# Fitting a helical minibinder to a Pseudomonas glutathione S-transferase

A tryptophan projected from one of the target's helices, offering its broad indole ring to an approaching binder. A second tryptophan and a strip of nonpolar side chains lay nearby, with charged residues around the edges. The target was a glutathione S-transferase from an unclassified Pseudomonas, and the sequence used may represent a single domain.

Target sequence: MKNVARDYAFIEHQLQAMPLTETYTIVHPVLLVFWLWGKWINLDMNGEYPVWAQTIRLVVERPAVRRALATEGIDLSLFA

Starting binder, 78 residues: MNKKIEKLLELLAKIFVENEDEILKSSKKVSKSDEERKEEVEQYIEWAKKFKKGEIDEDEFIKLLLRIGKKIYKKIKS

The two are predicted to dock like this:
Amino acid sequence: MKNVARDYAFIEHQLQAMPLTETYTIVHPVLLVFWLWGKWINLDMNGEYPVWAQTIRLVVERPAVRRALATEGIDLSLFA
Amino acid sequence: MNKKIEKLLELLAKIFVENEDEILKSSKKVSKSDEERKEEVEQYIEWAKKFKKGEIDEDEFIKLLLRIGKKIYKKIKS
């Protein structure tokens, strides 16, 4: 679990160095799912990883993303 | 797709698989072999390539990724 938090902090650092908040790329779906995985293992994803959280909030507004989340039964309140 | 995005994708896939394995080990569940981890990384990259080429669409790609995460979450809770 400590290595997971370290790796998540590393991902956050990469997003600070290369912001993805105004584009949509093949990594954005991956970033969304890793963020959700962090929530599922009880990490403070909104508090500890703000750039990551900002990045995926724009992703979840996409209709195709919302459809996928609904199909898999994932509550959008997790992103609030 | 530029090379920086492709490098980030590879990095994310490796981190995801390594974190998955660490979580399974810490919960005393069955951990994956090196070969299984390599196959899983290759699977993520394959799905991303299909998405880039238009062979699978956005919501299908996300559903494939979510199903892996849900399997891990279910194992942790059990």

All structures and binding outcomes described here came from computation, not from measurement.

The binder had three helices. Helix 1 lay across target residues including Ile11, Phe34 and Trp37, helix 2 touched the target's loop residue Ile26, and helix 3 reached from target Tyr24 past Pro29 to Glu72 and Trp40. In each round, a script made one or two replacements in the running best, initially the starting design, and the variant was compared with it.

## Round 1: F61W

F61W was expected to reduce affinity and was set aside. In binder helix 3, Phe61 rested against target Pro29. Tryptophan kept that contact and also reached target Ile26 and Val30. The contacts alone did not explain the loss, a reminder that touching more surface need not mean fitting better.

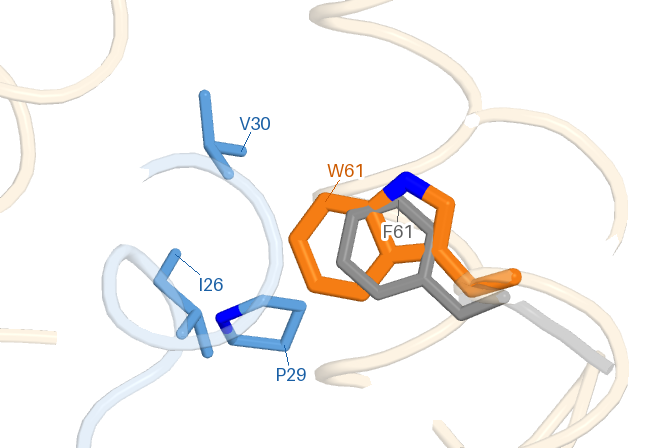
F61W beside target Ile26, Pro29 and Val30, with the old side chain gray, the new one orange and target residues blue. Throughout, dashed lines are the polar contacts of just the one model drawn; the description keeps to bonds found in a majority of the models.

## Round 2: K4E

K4E left expected affinity about the same and was not kept. Lysine and glutamate both leaned on target Met18 from the start of binder helix 1. Since methionine is uncharged, the sign of its neighbor's charge probably mattered little.

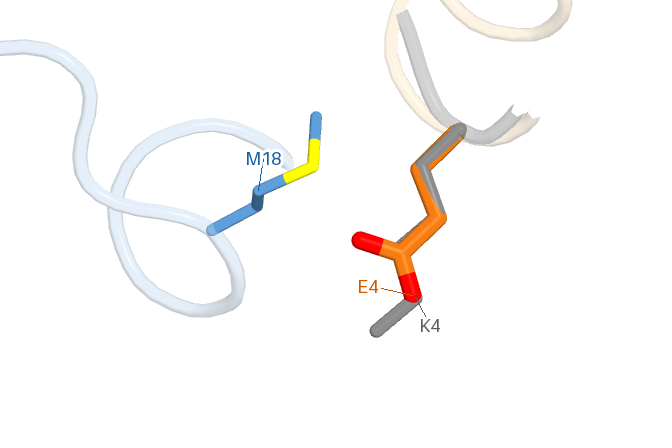
K4E next to target Met18.

## Round 3: E58K+K70Y

E58K+K70Y was expected to reduce affinity greatly and was discarded. In binder helix 3, Glu58 had hydrogen-bonded to target Tyr24 and formed a salt bridge with target Arg62, while binder Lys70 had paired with target Glu72. The variant could not be placed reliably on the target. Removing both charge pairs was a plausible cause, though their separate costs remained unknown.

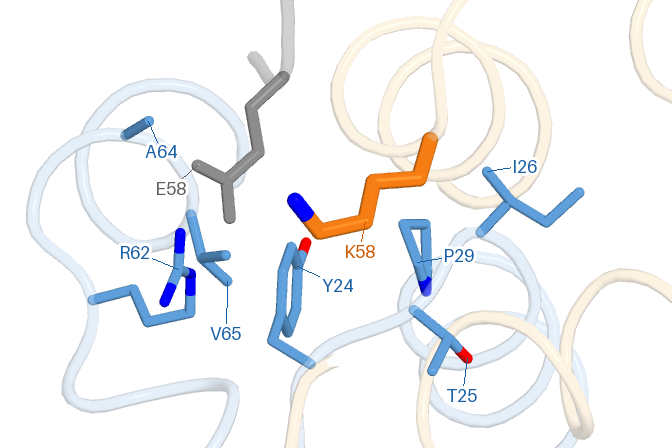
E58K, with the variant laid onto the earlier design's pose, near target Tyr24, Arg62, Ala64 and Val65.

## Round 4: L65A

A reduction in affinity was expected from L65A, so leucine stayed. Binder Leu65, in helix 3, had nestled against target Pro29, Val30 and Val33, and with alanine the binding arrangement became uncertain. A lone methyl group was probably too short to cover this nonpolar patch.

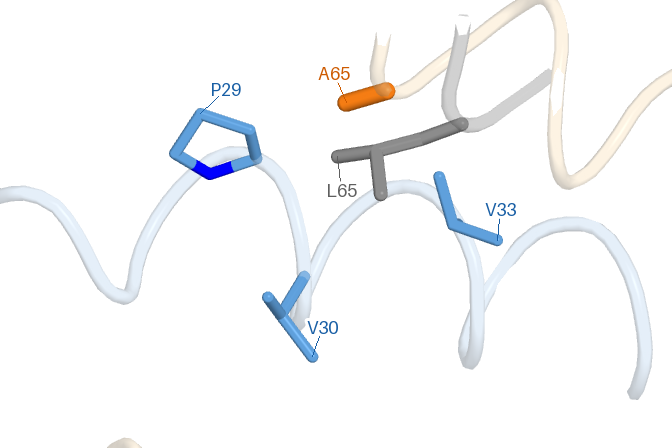
L65A facing target Pro29, Val30 and Val33.

## Round 5: S26K

S26K was expected to make little difference to affinity and was not adopted. Ser26 in binder helix 1 had no consistent partner, and lysine only grazed target Met1 and Lys2. Elsewhere, binder Asn19 gained a hydrogen bond to target Asp7, and binder Lys70 shifted its packing from target Trp40 to Glu72. Position 26 appeared peripheral.

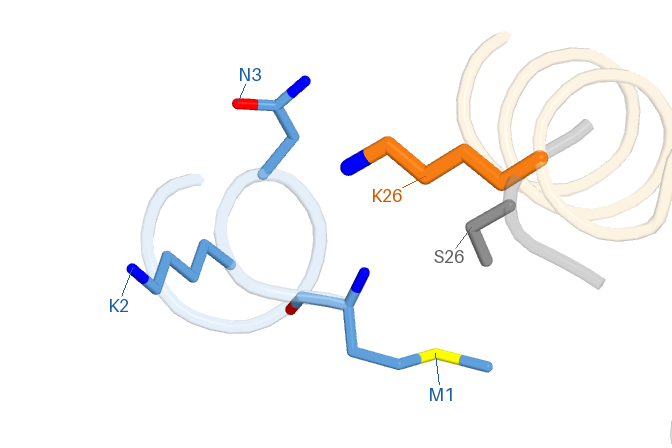
S26K near target Met1, Lys2 and Asn3.

## Round 6: L9N+F51N

Expected affinity fell sharply with L9N+F51N, and the pair was dropped. Binder Leu9 in helix 1 and Phe51 in helix 2 had both touched target Ile26. With two asparagines, no dependable binding arrangement emerged. Small polar amides probably covered the isoleucine poorly, and they may also have loosened the binder's own fold.

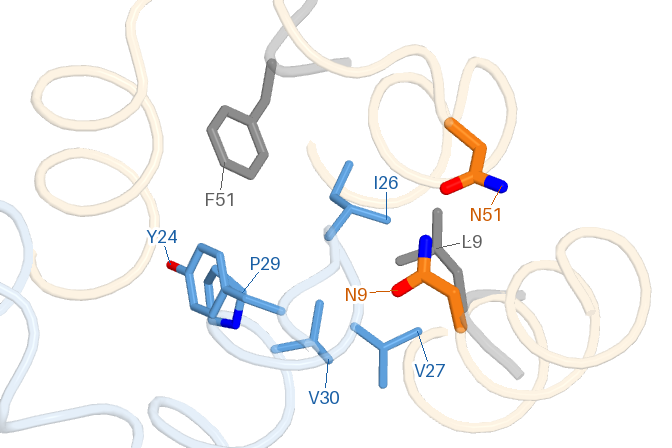
L9N+F51N around target Ile26, with Tyr24, Val27, Pro29 and Val30.

## Round 7: I5A+L12T

I5A+L12T was expected to reduce affinity, leaving the running best unchanged. In binder helix 1, Ile5 had touched target Thr25, while binder Leu12 had sat among target Ile11, Val27, Val30, Leu31 and Phe34. The variant's placement was uncertain. Both replacements removed nonpolar bulk, so either could have contributed.

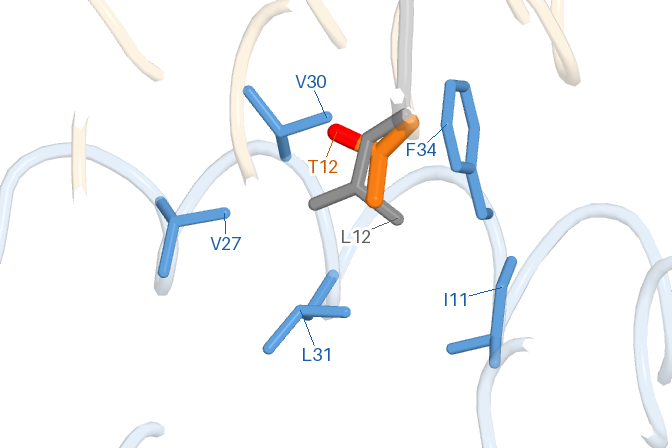
L12T among target Ile11, Val27, Val30, Leu31 and Phe34.

## Round 8: A13L

No appreciable change in affinity was expected from A13L, and alanine was retained. Ala13 in binder helix 1 had only brushed target Phe34. Leucine reached target Val30, and binder Ala48 settled against target Ile26, but the extra packing brought no evident benefit.

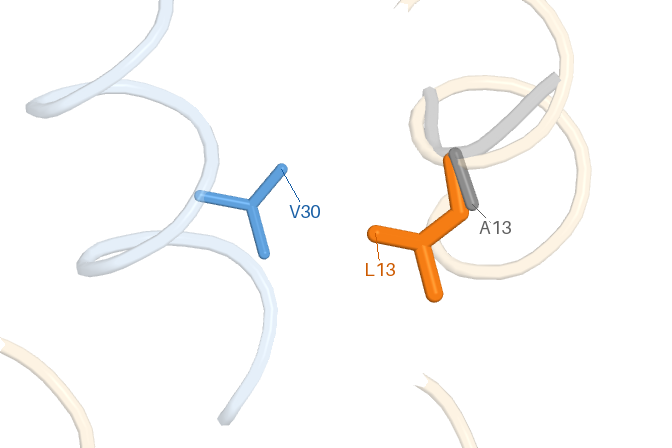
A13L beside target Val30.

## Round 9: F16I

F16I was expected to leave affinity roughly unchanged and was not carried forward. From binder helix 1, both side chains met target Phe34 and Trp37, suggesting that an aromatic ring was not essential here. Binder Asn19 gained contact with target Phe34, while binder Glu22 and Lys70 lost touch with target Asn3 and Trp40, respectively.

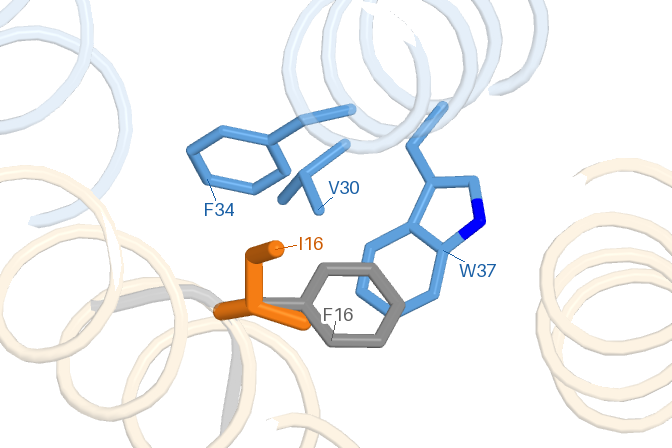
F16I with target Val30, Phe34 and Trp37.

## Round 10: A48L+Y73L

Together, A48L+Y73L were expected to reduce affinity, and neither was kept. Leu48 in binder helix 2 pressed on target Ile26, which alanine had only skimmed, and Leu73 in binder helix 3 preserved tyrosine's contact with target Trp40. However, binder Leu12 lost target Val27 and Leu31. That loosening may have outweighed the contacts gained elsewhere.

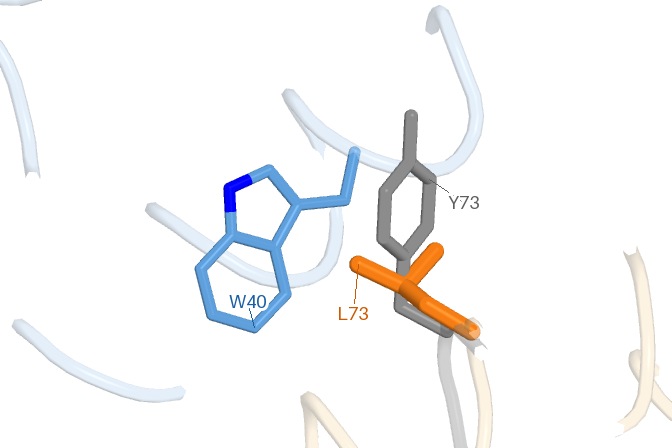
Y73L next to target Trp40.

## Round 11: L12V+L66R

L12V+L66R lowered expected affinity and was rejected. The binder's shorter Val12 still met target Leu31 and Phe34 but no longer reached Ile11, Val27 or Val30. In binder helix 3, Arg66 kept target Val33, traded Ile74 for Leu36 and formed a salt bridge with Glu72. The new charge pair apparently could not make up for the lost nonpolar packing.

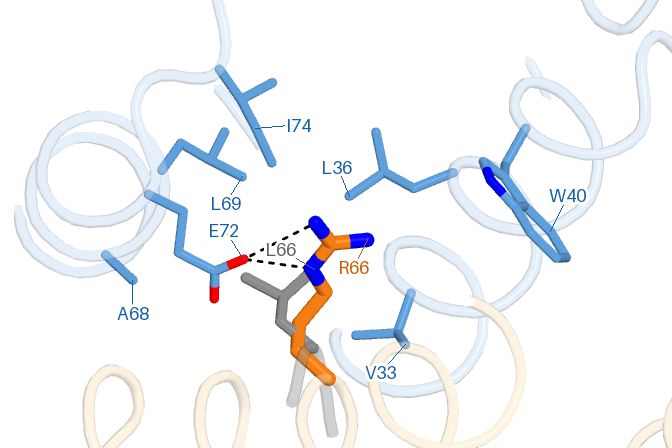
L66R among target Val33, Leu36, Glu72 and Ile74.

## Round 12: L12Q+E20Y

A large reduction in affinity was expected from L12Q+E20Y, so the starting design remained the running best. The variant had no trustworthy position on the target. In binder helix 1, Glu20 had made only glancing contact with target Trp37, whereas binder Leu12 had filled a nonpolar pocket. Burying a polar amide is costly, which made glutamine the likelier cause, although tyrosine could not be excluded.

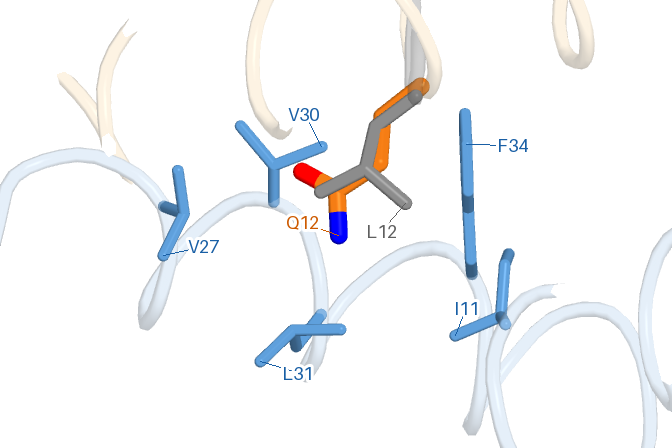
L12Q among target Ile11, Val27, Val30, Leu31 and Phe34.

## Round 13: K63I

K63I was expected to enhance affinity, and this variant became the running best. In binder helix 3, isoleucine touched the same target residues as lysine had: Ala68, Thr71 and Glu72. New partners therefore did not explain the gain. Lysine had formed no salt bridge there, so a less flexible, nonpolar side chain may have covered that surface at lower cost.

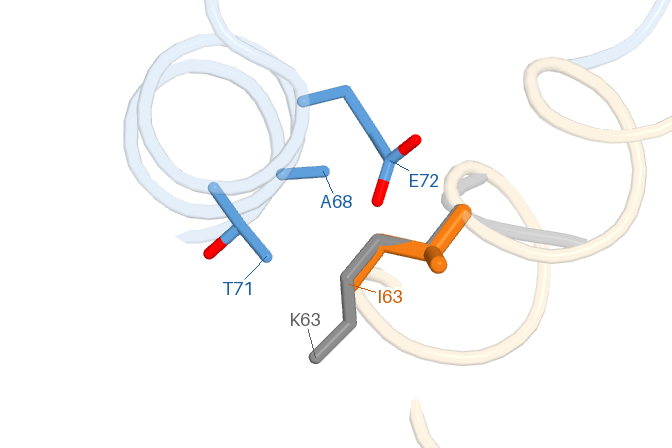
K63I against target Ala68, Thr71 and Glu72.

## Round 14: I62T+R67K

Added to the K63I design, I62T+R67K was expected to reduce affinity markedly and was discarded. Ile62 in binder helix 3 had lain among target Pro29, Leu32, Val65 and Ala68, of which threonine kept only Ala68. Binder Lys67 still touched target Glu72 but lacked arginine's salt bridge. Binder Leu65 and Leu66 also lost target Val33, suggesting that the disturbance spread along the helix.

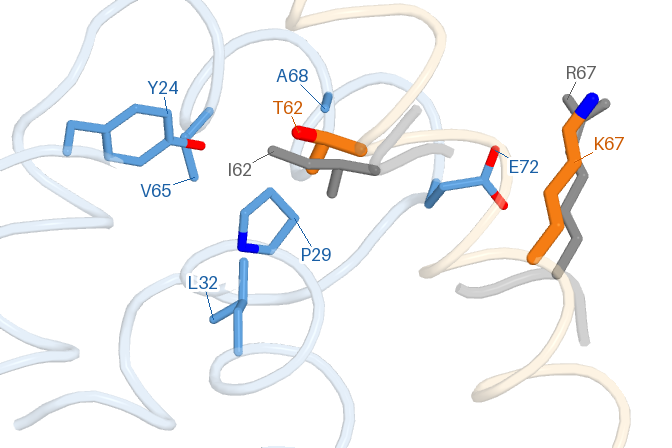
I62T+R67K with target Pro29, Leu32, Val65, Ala68 and Glu72.

## Round 15: E22L+Y73N

With E22L+Y73N, expected affinity held about level, and the running best stood. Leu22 in binder helix 1 gave up glutamate's hydrogen bond to the backbone of target Met1 and scarcely reached target Asn3. Binder Asn73 only brushed target Trp40, where tyrosine had rested. Neither original side chain seemed indispensable.

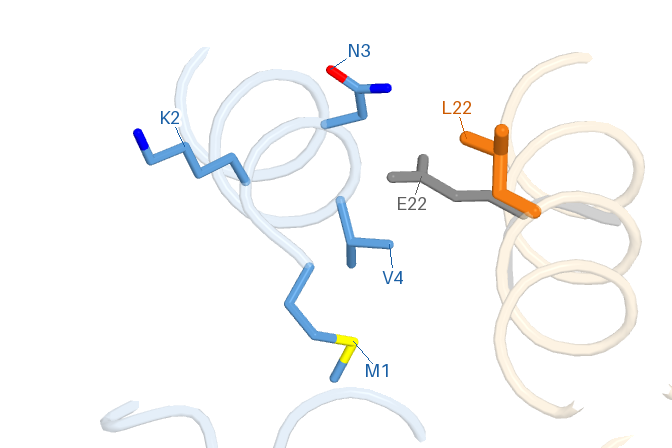
E22L near target Met1, Lys2, Asn3 and Val4.

## Round 16: I15L+E18K

Enhanced affinity was expected from I15L+E18K, and both replacements joined K63I in the running best. In binder helix 1, Leu15 kept target Asp7 and Ile11 while exchanging Phe10 for Phe34. Binder Glu18 had placed a negative charge near target Asp7, whereas lysine formed a salt bridge with it, despite lying near target Arg6. Turning repulsion into attraction was a plausible benefit, but its effect could not be separated from the repacking.

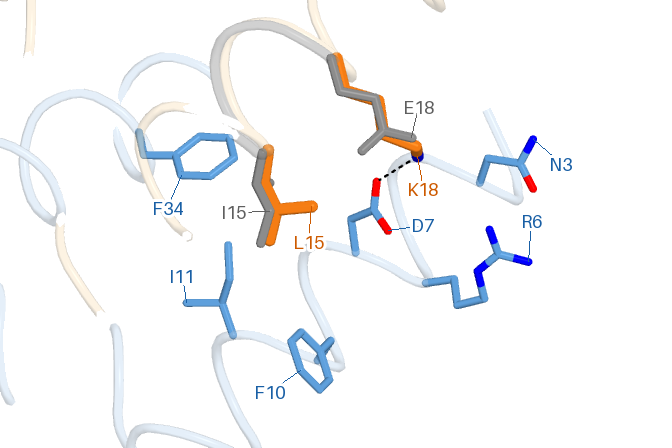
I15L+E18K with target Arg6, Asp7, Phe10, Ile11 and Phe34.

## Round 17: F51K+E58D

F51K+E58D was expected to reduce affinity and was not retained. Lys51 in binder helix 2 still touched target Ile26, but brought a charge to a nonpolar contact. Binder Asp58 kept the hydrogen bond to target Tyr24 while losing target Ala64 and the salt bridge with Arg62. Aspartate is one methylene shorter than glutamate, so it probably lacked the reach.

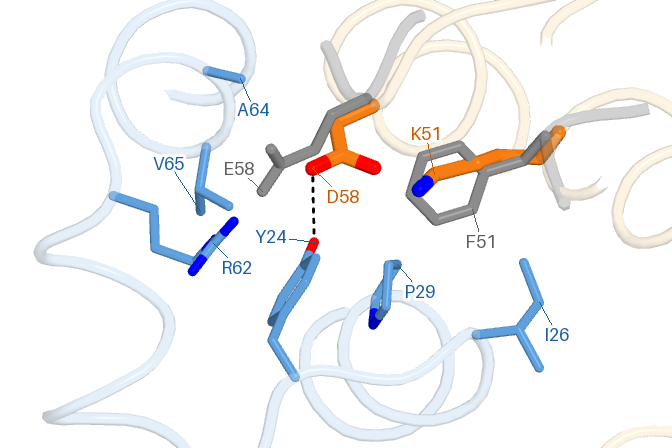
F51K+E58D near target Tyr24, Ile26, Arg62 and Ala64.

## Round 18: E20Q+Y73R

E20Q+Y73R was expected to enhance affinity greatly, and both replacements entered the running best. Gln20 in binder helix 1 settled against target Trp37, which glutamate had hardly reached. Arg73 in binder helix 3 took over tyrosine's contact with target Trp40, a ring that binder Ile76 now met and Lys70 left. Binder Phe16 also gained target Val33, and binder Asn19 hydrogen-bonded to target Asp7.

A neutral amide is easier to bury against an indole than a carboxylate is, and arginine can form a cation–π interaction with the ring. Either might have helped, but neither replacement was tried alone.

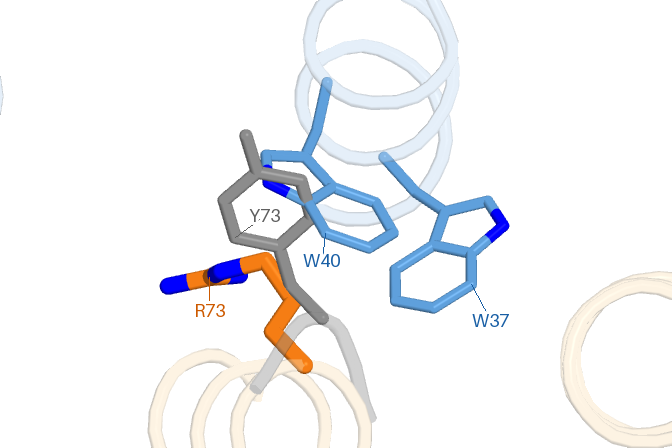
Y73R with target Trp37 and Trp40.

## Round 19: E40K+I62V

A steep loss of affinity was expected from E40K+I62V, and the pair was dropped. Position 40 in binder helix 2 made no lasting target contact before or after. Binder Val62 kept target Pro29 and Ala68 but lost Leu32 and Val65, as threonine had. An underfilled pocket was the simplest reading, although the charge reversal might have acted indirectly.

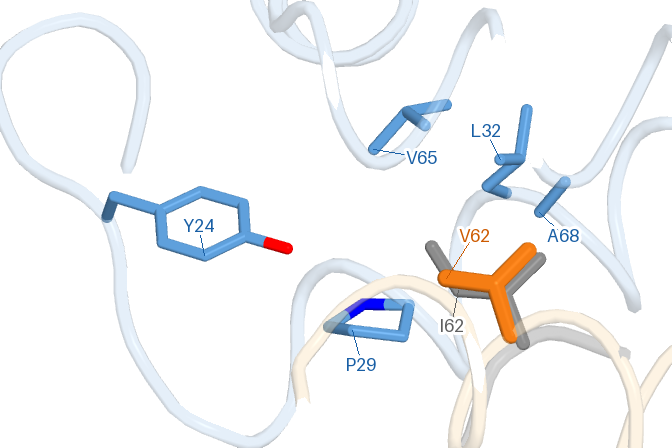
I62V among target Tyr24, Pro29, Leu32, Val65 and Ala68.

## The design with I15L+E18K+E20Q+K63I+Y73R

The overall best design came from round 18 and carried five replacements. Together they were expected to enhance affinity greatly over the start, and the interface was modelled with confidence.

Final sequence: MNKKIEKLLELLAKLFVKNQDEILKSSKKVSKSDEERKEEVEQYIEWAKKFKKGEIDEDEFIILLLRIGKKIRKKIKS

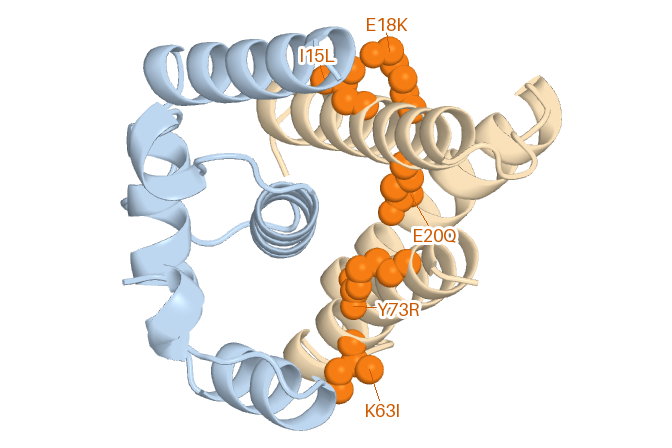
The whole final complex, with the target pale blue, the binder pale orange and side chains that differ from the start as orange spheres.

## What this target wants from a binder

The predictions favored a well-filled nonpolar center: binder Leu12 in the pocket between target Ile11 and Phe34, binder Ile62 reaching target Leu32 and Val65, and binder Leu65 over target Pro29, Val30 and Val33. Around it, they favored nonpolar binder residues at positions 9 and 51 against target Ile26, and isoleucine at 63 beside target Ala68. Of these, only positions 63 and 65 were changed alone, so the other preferences were inferred from pairs.

At the edges, the favored design matched charges, with binder Lys18 opposite target Asp7, binder Glu58 opposite target Arg62, and binder Arg67 and Lys70 opposite target Glu72. Against target Trp37 and Trp40, the predictions preferred binder Gln20 and Arg73 in combination. The replacements tried at binder positions 4, 13, 16 and 26 made little difference.

The predictions argued against smaller or more polar side chains in the center, against shortening or removing salt-bridge partners, and against enlarging binder Phe61 to tryptophan. Across this site, they rewarded side chains of suitable length and chemistry more than extra contact alone.